Designing a minibinder for a Fis family transcriptional regulator

Target, a Fis family transcriptional regulator from Mycobacteriales: MLYSLGMLSADDLKILNFEASAPRGVGAKEEAIRATFDIAPVRYYQRLNLIIDTPDAMKLNPTLVSRLRRRAGKID

Starting binder: GDIEKVKTLAALADKYGPKPKILFGLLSVALNSTDPDARKLALQVLVSLENKYPDDEDVKEVISSARLGAGDLVQEVEREIAAQQ

Predicted structure:
Amino acid sequence: MLYSLGMLSADDLKILNFEASAPRGVGAKEEAIRATFDIAPVRYYQRLNLIIDTPDAMKLNPTLVSRLRRRAGKID
Amino acid sequence: GDIEKVKTLAALADKYGPKPKILFGLLSVALNSTDPDARKLALQVLVSLENKYPDDEDVKEVISSARLGAGDLVQEVEREIAAQQ
Repeated sequence: MLYSLGMLSADDLKILNFEASAPRGVGAKEEAIRATFDIAPVRYYQRLNLIIDTPDAMKLNPTLVSRLRRRAGKID
Repeated sequence: GDIEKVKTLAALADKYGPKPKILFGLLSVALNSTDPDARKLALQVLVSLENKYPDDEDVKEVISSARLGAGDLVQEVEREIAAQQ
């Protein structure tokens, strides 16, 4: 078996894991994103938007990914 | 400041359509600006672009990103626009 998680990068997995436990307040989450990933929030959310569309993300955490897809307006 | 940047980007979208560079500029203000009025104005422009170009794939992608990062404010903007009708 060549891959089970090979389509997501290590950084993508860190983003998905962070989203599972992220602070709920917008300001607190923004600060945590900058501190954890050293990127602007716009880059984080662009990457998160791509990650949640992948089959690999759905396989890893179907409850979280379904919730995020609904939040993003991708499903009802 | 970021308010003027949003106004410029909105004018460019009116002239050239919702090109990716214009959309990213609006999204960046919406998610990165420290000015809450600029964040809201950027989202107002993005929601109006979604209404005008509902099938544009770049607009769809940017709105999805905005909902992930600023979903409560997007909902507020949508409610306000609906109330004007």

All structures and binding effects here are computed predictions, not experimental measurements.

Round 1. Ser65, in binder helix 4, hydrogen-bonds to target Asn49. What does p.Ser65Tyr do? Prediction: The variant is expected to be a much weaker binder than the starting design, which remains the parent. No reliable pose emerges, possibly because the ring cannot fit where serine sits.

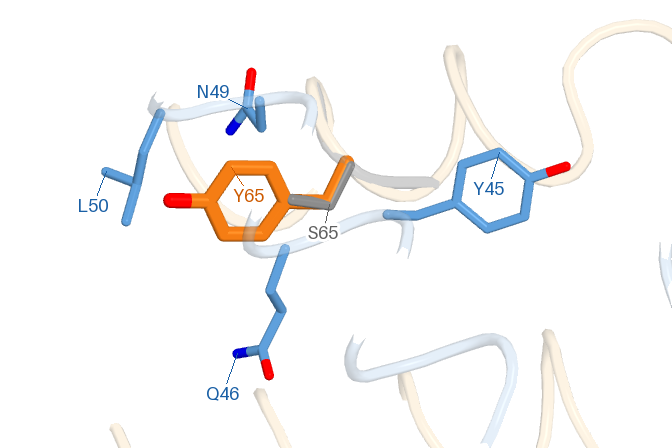
Binder p.Ser65Tyr overlaid on the parent's pose near target Tyr45, Gln46 and Asn49, with the old side chain gray, the new one orange and target residues blue. In every panel, a dashed line is a polar contact in that particular model; some don't hold up in repeat predictions, and the text doesn't count them.

Round 2. Binder Leu31 (helix 2) packs against target Val42 and Tyr45, and binder Arg67 (helix 4) against target Ala72. How do p.Leu31Ser and p.Arg67Tyr fare together? Prediction: A far weaker binder is expected, with no dependable pose. Lost hydrophobic packing at 31 is plausible, but either substitution could be responsible.

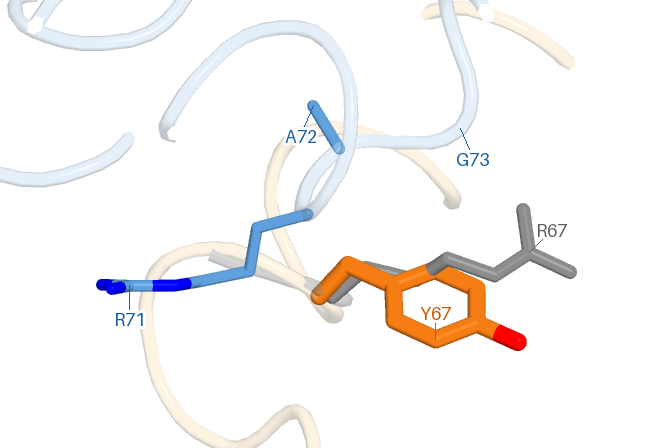
Binder p.Arg67Tyr overlaid on the parent's pose near target Arg71, Ala72 and Gly73.

Round 3. Can p.Ser65Leu replace the binder's hydrogen bond to target Asn49 with hydrophobic contact? Prediction: This is expected to be a much weaker binder. As with tyrosine, its placement is uncertain, suggesting little room at 65.

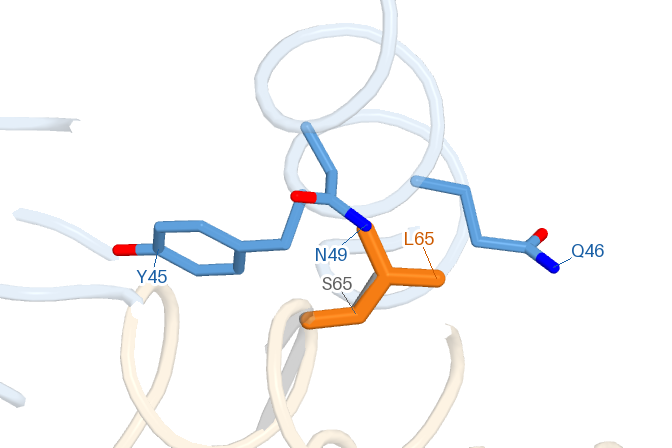
Binder p.Ser65Leu overlaid on the parent's pose near target Tyr45, Gln46 and Asn49.

Round 4. Ser28, in binder helix 2, rests against target Val42. What follows from p.Ser28Thr? Prediction: The variant is expected to be a much stronger binder and becomes the parent. Thr28 only grazes Val42, while binder Phe24 gains contact with target Arg43. The added methyl may subtly reseat the helix, though the contacts hardly explain so large a gain.

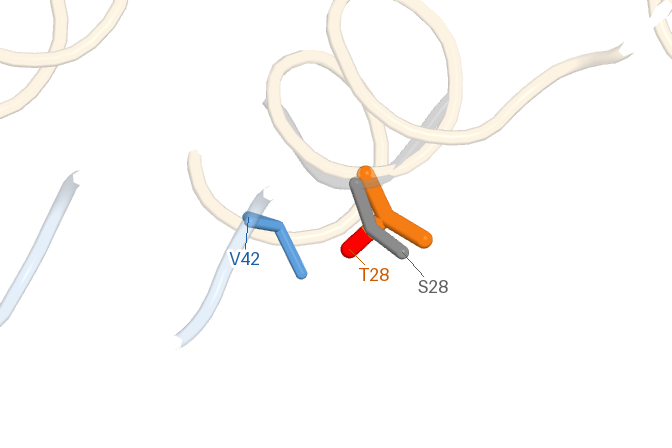
Binder p.Ser28Thr beside target Val42.

Round 5. Binder Leu68, in helix 4, nestles among target Tyr45, Leu48, Asn49, Ile52, Leu68 and Ala72. How does p.Leu68Tyr fare? Prediction: Expect a far weaker binder, lacking a credible pose. This mostly hydrophobic pocket may be too tight for the ring.

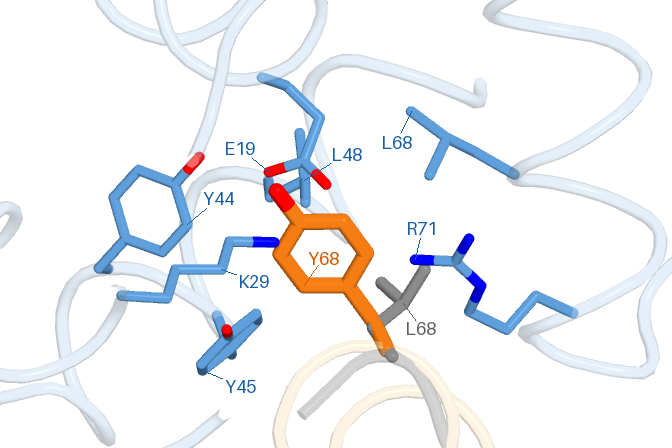
Binder p.Leu68Tyr overlaid on the parent's pose near target Tyr45, Leu48 and Arg71.

Round 6. What about p.Leu68Phe, which offers the same target pocket a ring without the hydroxyl? Prediction: It too is expected to be a much weaker binder, with no reliable pose. That points to ring size or shape rather than polarity.

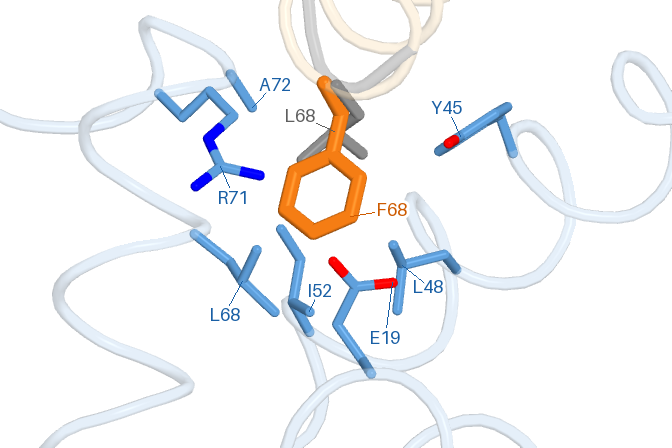
Binder p.Leu68Phe overlaid on the parent's pose near target Tyr45, Leu48 and Ile52.

Round 7. In binder helix 2, Phe24 contacts target Val42, Arg43 and Gln46, while Asn32 touches Val42 and hydrogen-bonds to its backbone. What do p.Phe24Glu and p.Asn32Tyr do? Prediction: Together they are expected to make a far weaker binder. Glu24 forms a salt bridge with target Arg43, and Tyr32 hydrogen-bonds to target Arg34 and packs against it and Pro41. These apparently cannot offset the lost Val42 contacts, or the lost links from binder Arg39 to target Glu30 and binder Ser65 to target Asn49.

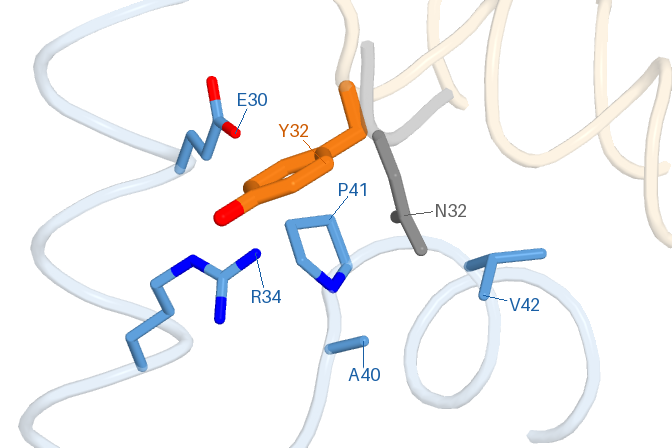
Binder p.Asn32Tyr near target Arg34, Pro41 and Val42.

Round 8. Binder Gly69, in helix 4, skims target Tyr45. What if p.Gly69Ala accompanies p.Phe24Glu, which removes the ring against target Val42, Arg43 and Gln46? Prediction: A weaker binder is expected. Ala69 packs against Tyr45, and Glu24 pairs with Arg43 and hydrogen-bonds to Gln46, but binder Ser65 loses its bond to target Asn49. Exposed polar contacts may be a poor trade for ring packing, although neither substitution is isolated.

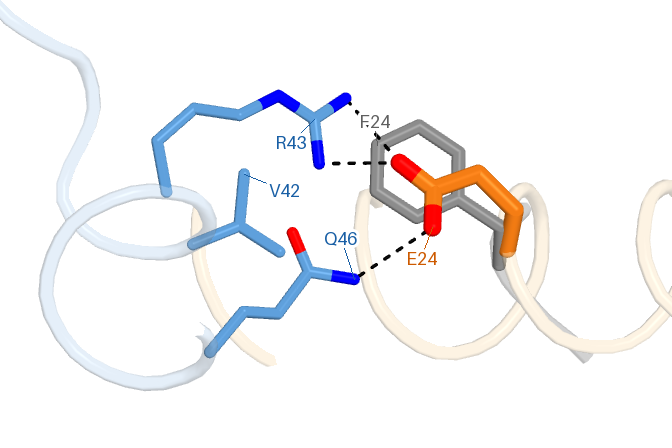
Binder p.Phe24Glu near target Val42, Arg43 and Gln46.

Round 9. Binder Arg67 leans on target Ala72. What is the effect of p.Arg67Asn? Prediction: The variant is expected to be about as strong a binder as the parent, which is retained. Asn67 keeps the packing and adds a hydrogen bond to the Ala72 backbone, so arginine's charge seems dispensable.

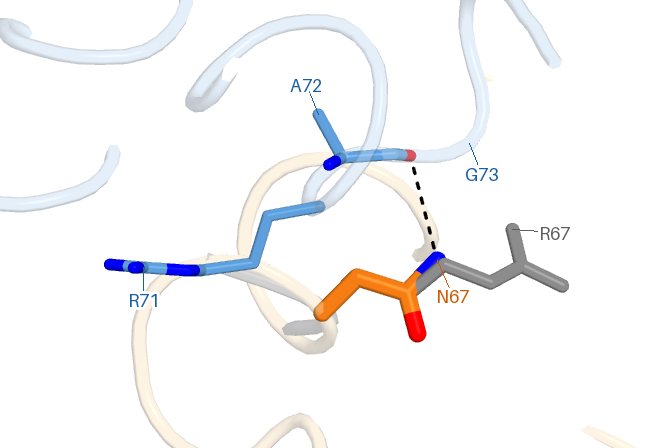
Binder p.Arg67Asn near target Arg71, Ala72 and Gly73.

Round 10. Leu27, in binder helix 2, contacts target Val42 and Gln46. How does p.Leu27Arg fare with p.Leu68Tyr, in the pocket around target Leu48? Prediction: The pair is expected to give a much weaker binder, without a trustworthy pose. Tyr68 alone did likewise, so little can be inferred about Arg27.

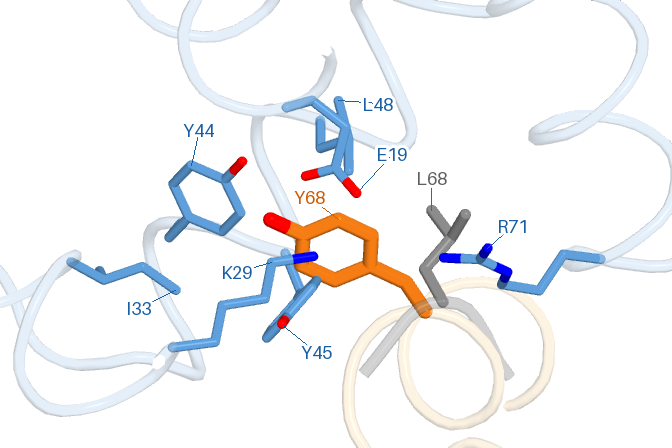
Binder p.Leu68Tyr overlaid on the parent's pose near target Tyr44, Tyr45 and Leu48.

Round 11. In binder helix 4, the Glu61 backbone hydrogen-bonds to target Asn49, and Ser64 hydrogen-bonds to the backbone of target Ala72. What do p.Glu61Ala and p.Ser64Ala do? Prediction: This design is expected to be a stronger binder and becomes the parent. Ala61 keeps the backbone bond, Ala64 only brushes target Asn49, Ala72 and Lys74, and binder Ser65 loses its bond to Asn49. Alanine may stabilize the helix or reduce the cost of burying polar groups, but neither substitution can be credited alone.

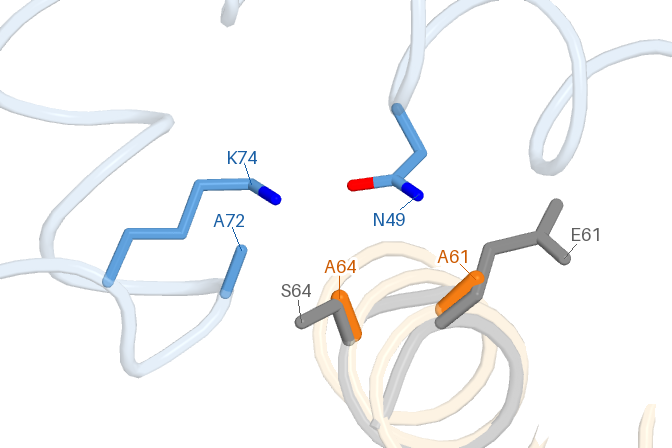
Binder p.Ser64Ala and p.Glu61Ala near target Asn49, Ala72 and Lys74.

Round 12. Binder Ser65 now lightly touches target Tyr45, Gln46 and Asn49, while binder Arg67 still meets target Ala72. What comes of p.Ser65Leu with p.Arg67Glu? Prediction: A far weaker binder is expected, with no settled pose. Crowding at 65 would fit rounds 1 and 3, leaving the effect of Glu67 unknown.

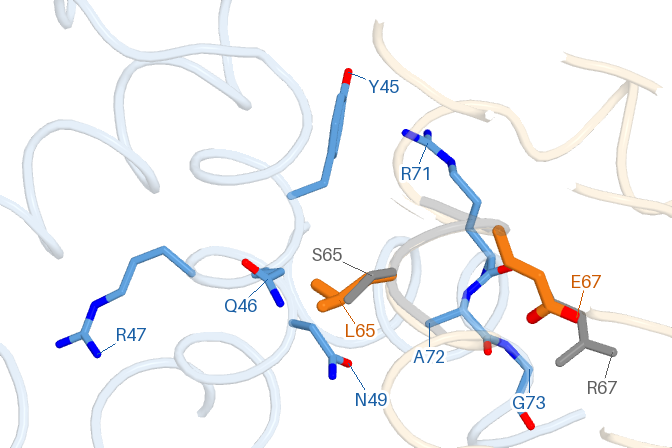
Binder p.Ser65Leu and p.Arg67Glu overlaid on the parent's pose near target Tyr45, Asn49 and Ala72.

Round 13. Binder Gly69 makes glancing contact with target Val26 and Tyr45. What does p.Gly69Glu do? Prediction: The result is expected to be a much weaker binder that cannot be placed reliably. A long, charged side chain probably has no room against Tyr45.

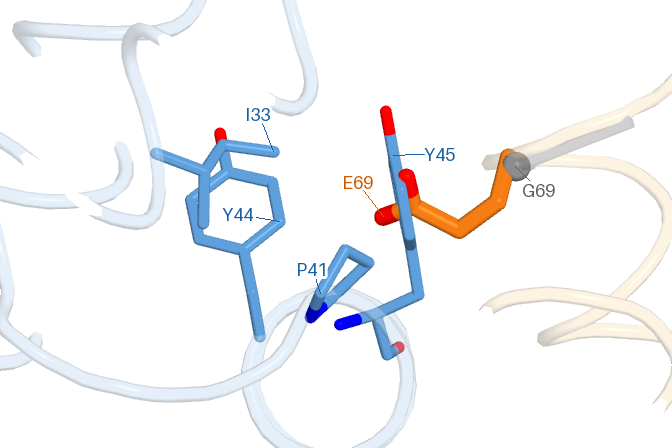
Binder p.Gly69Glu overlaid on the parent's pose near target Pro41, Tyr44 and Tyr45.

Round 14. Binder Phe24 covers target Val42, Arg43 and Gln46, and binder Asn32 bonds to the Val42 backbone. How do p.Phe24Tyr and p.Asn32Leu fare? Prediction: Expect a weaker binder. Tyr24 keeps the ring's contacts, while Leu32 packs against target Pro41 and Val42 without the hydrogen bond. That loss may matter, but binder Arg39 and Ala61 also lose their links to target Glu30 and Asn49, respectively.

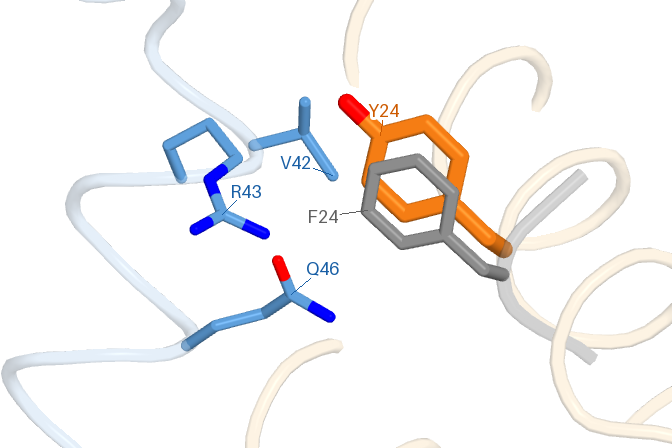
Binder p.Phe24Tyr near target Val42, Arg43 and Gln46.

Round 15. Binder Leu27 and Leu31 share target Val42, and reach target Gln46 and Tyr45, respectively. What follows from p.Leu27Ile with p.Leu31Tyr? Prediction: The variant is expected to be a far weaker binder. Ile27 loses Gln46, Tyr31 keeps both partners, and binder Ser65 gains packing with Tyr45. Binder Phe24 and Asn32 both let go of Val42, suggesting that helix 2 is displaced.

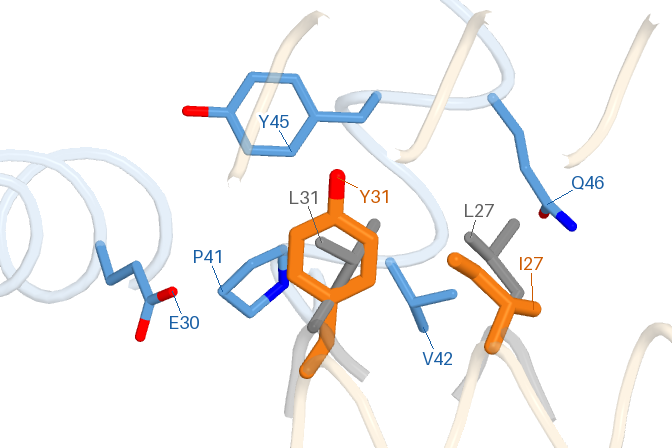
Binder p.Leu31Tyr and p.Leu27Ile near target Val42, Tyr45 and Gln46.

Round 16. Binder Leu31 lies against target Val42 and Tyr45. How does the isomer swap p.Leu31Ile fare? Prediction: A weaker binder is expected. Ile31 keeps both contacts and adds target Pro41, so lost contacts are no explanation. Branching near the backbone may suit the helix less well.

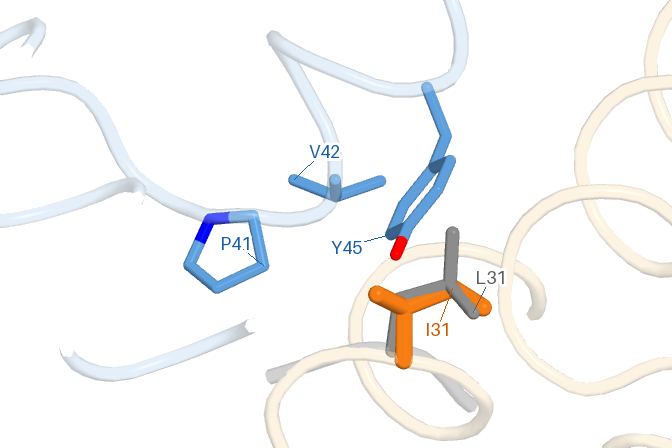
Binder p.Leu31Ile near target Pro41, Val42 and Tyr45.

Round 17. Binder Thr28 just reaches target Val42. What happens when p.Thr28Val exchanges its hydroxyl for a methyl? Prediction: This is expected to be a much weaker binder, even though Val28 packs against Val42. Taken with the serine result, this suggests that both threonine's hydroxyl and its methyl matter, for reasons the contacts leave unclear.

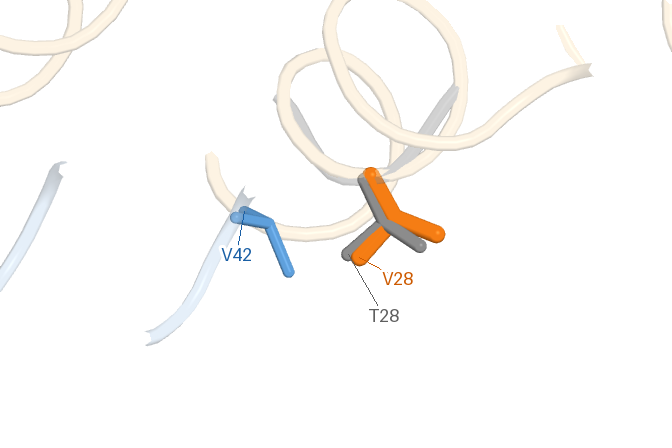
Binder p.Thr28Val beside target Val42.

Round 18. What does p.Leu31Trp do to the binder's packing against target Val42 and Tyr45? Prediction: A far weaker binder is expected, with no convincing pose. The indole is probably too large for a site that seems sensitive even to leucine's shape.

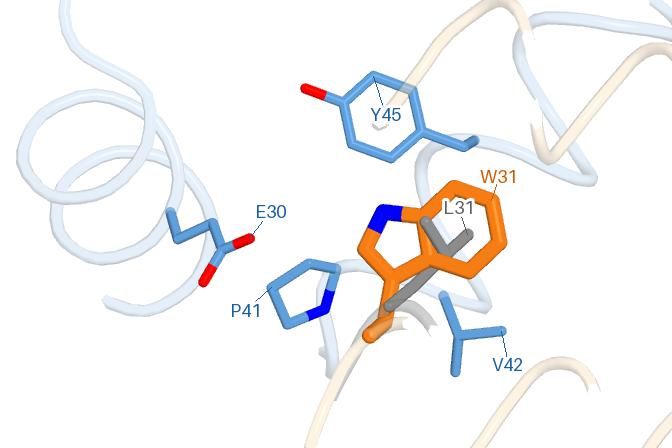
Binder p.Leu31Trp overlaid on the parent's pose near target Pro41, Val42 and Tyr45.

Round 19. Binder Leu27 contacts target Val42 and Gln46, and binder Leu68 fills the pocket around target Leu48. How do p.Leu27Asp and p.Leu68Ile fare? Prediction: They are expected to yield a weaker binder. Asp27 still touches Val42 and hydrogen-bonds to Gln46. Ile68 gains a backbone hydrogen bond with target Arg71 but no longer reaches target Ile52 and Leu68. Either a charge beside Val42 or a less filled pocket could be responsible.

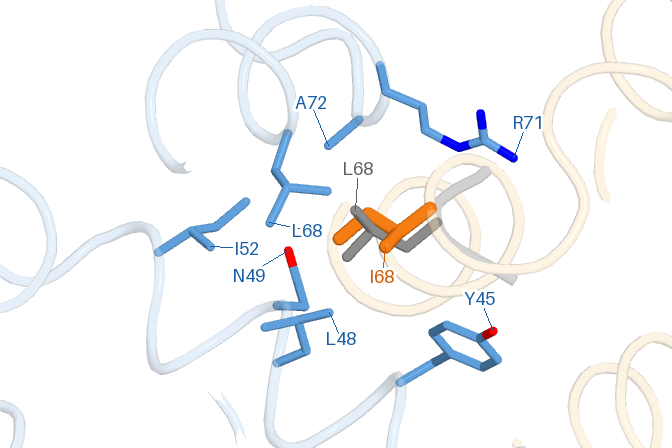
Binder p.Leu68Ile near target Leu48, Ile52, Leu68 and Arg71.

The best design is the round 11 parent, carrying p.Ser28Thr, p.Glu61Ala and p.Ser64Ala. It has a confidently modelled interface and is expected to be a much stronger binder than the starting design.

Final binder: GDIEKVKTLAALADKYGPKPKILFGLLTVALNSTDPDARKLALQVLVSLENKYPDDEDVKAVIASARLGAGDLVQEVEREIAAQQ

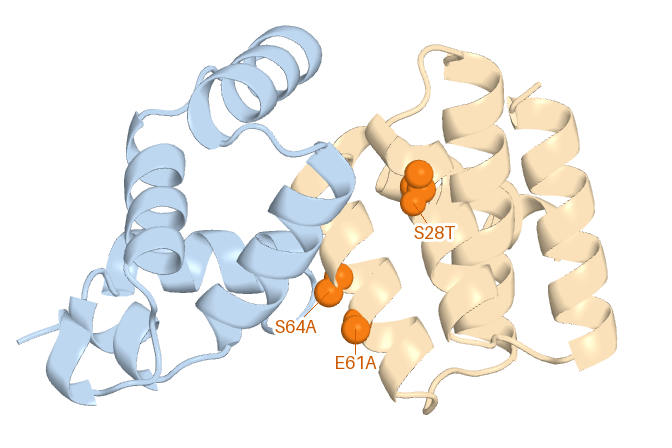
The final complex, with the target pale blue, the binder pale orange and side chains that differ from the start as orange spheres.

The predictions favor a binder that grips two patches. In helix 2, Phe24, Leu27 and Leu31 supply hydrophobic packing around target Val42, with threonine at 28 and Asn32 bonding to the Val42 backbone. In helix 4, Leu68 fills the pocket formed by target Tyr45, Leu48, Asn49, Ile52, Leu68 and Ala72. Binder Arg39 adds a salt bridge to target Glu30.

Elsewhere in helix 4, the predictions favor small residues: alanine at 61 and 64 as a pair, serine at 65 and glycine at 69. Position 67 accepts arginine or asparagine. They argue against rings at 68, bulk at 65, tryptophan or isoleucine at 31, valine at 28 and glutamate at 69, and, less certainly, against trading hydrophobic packing at 24 or 27 for polar contacts.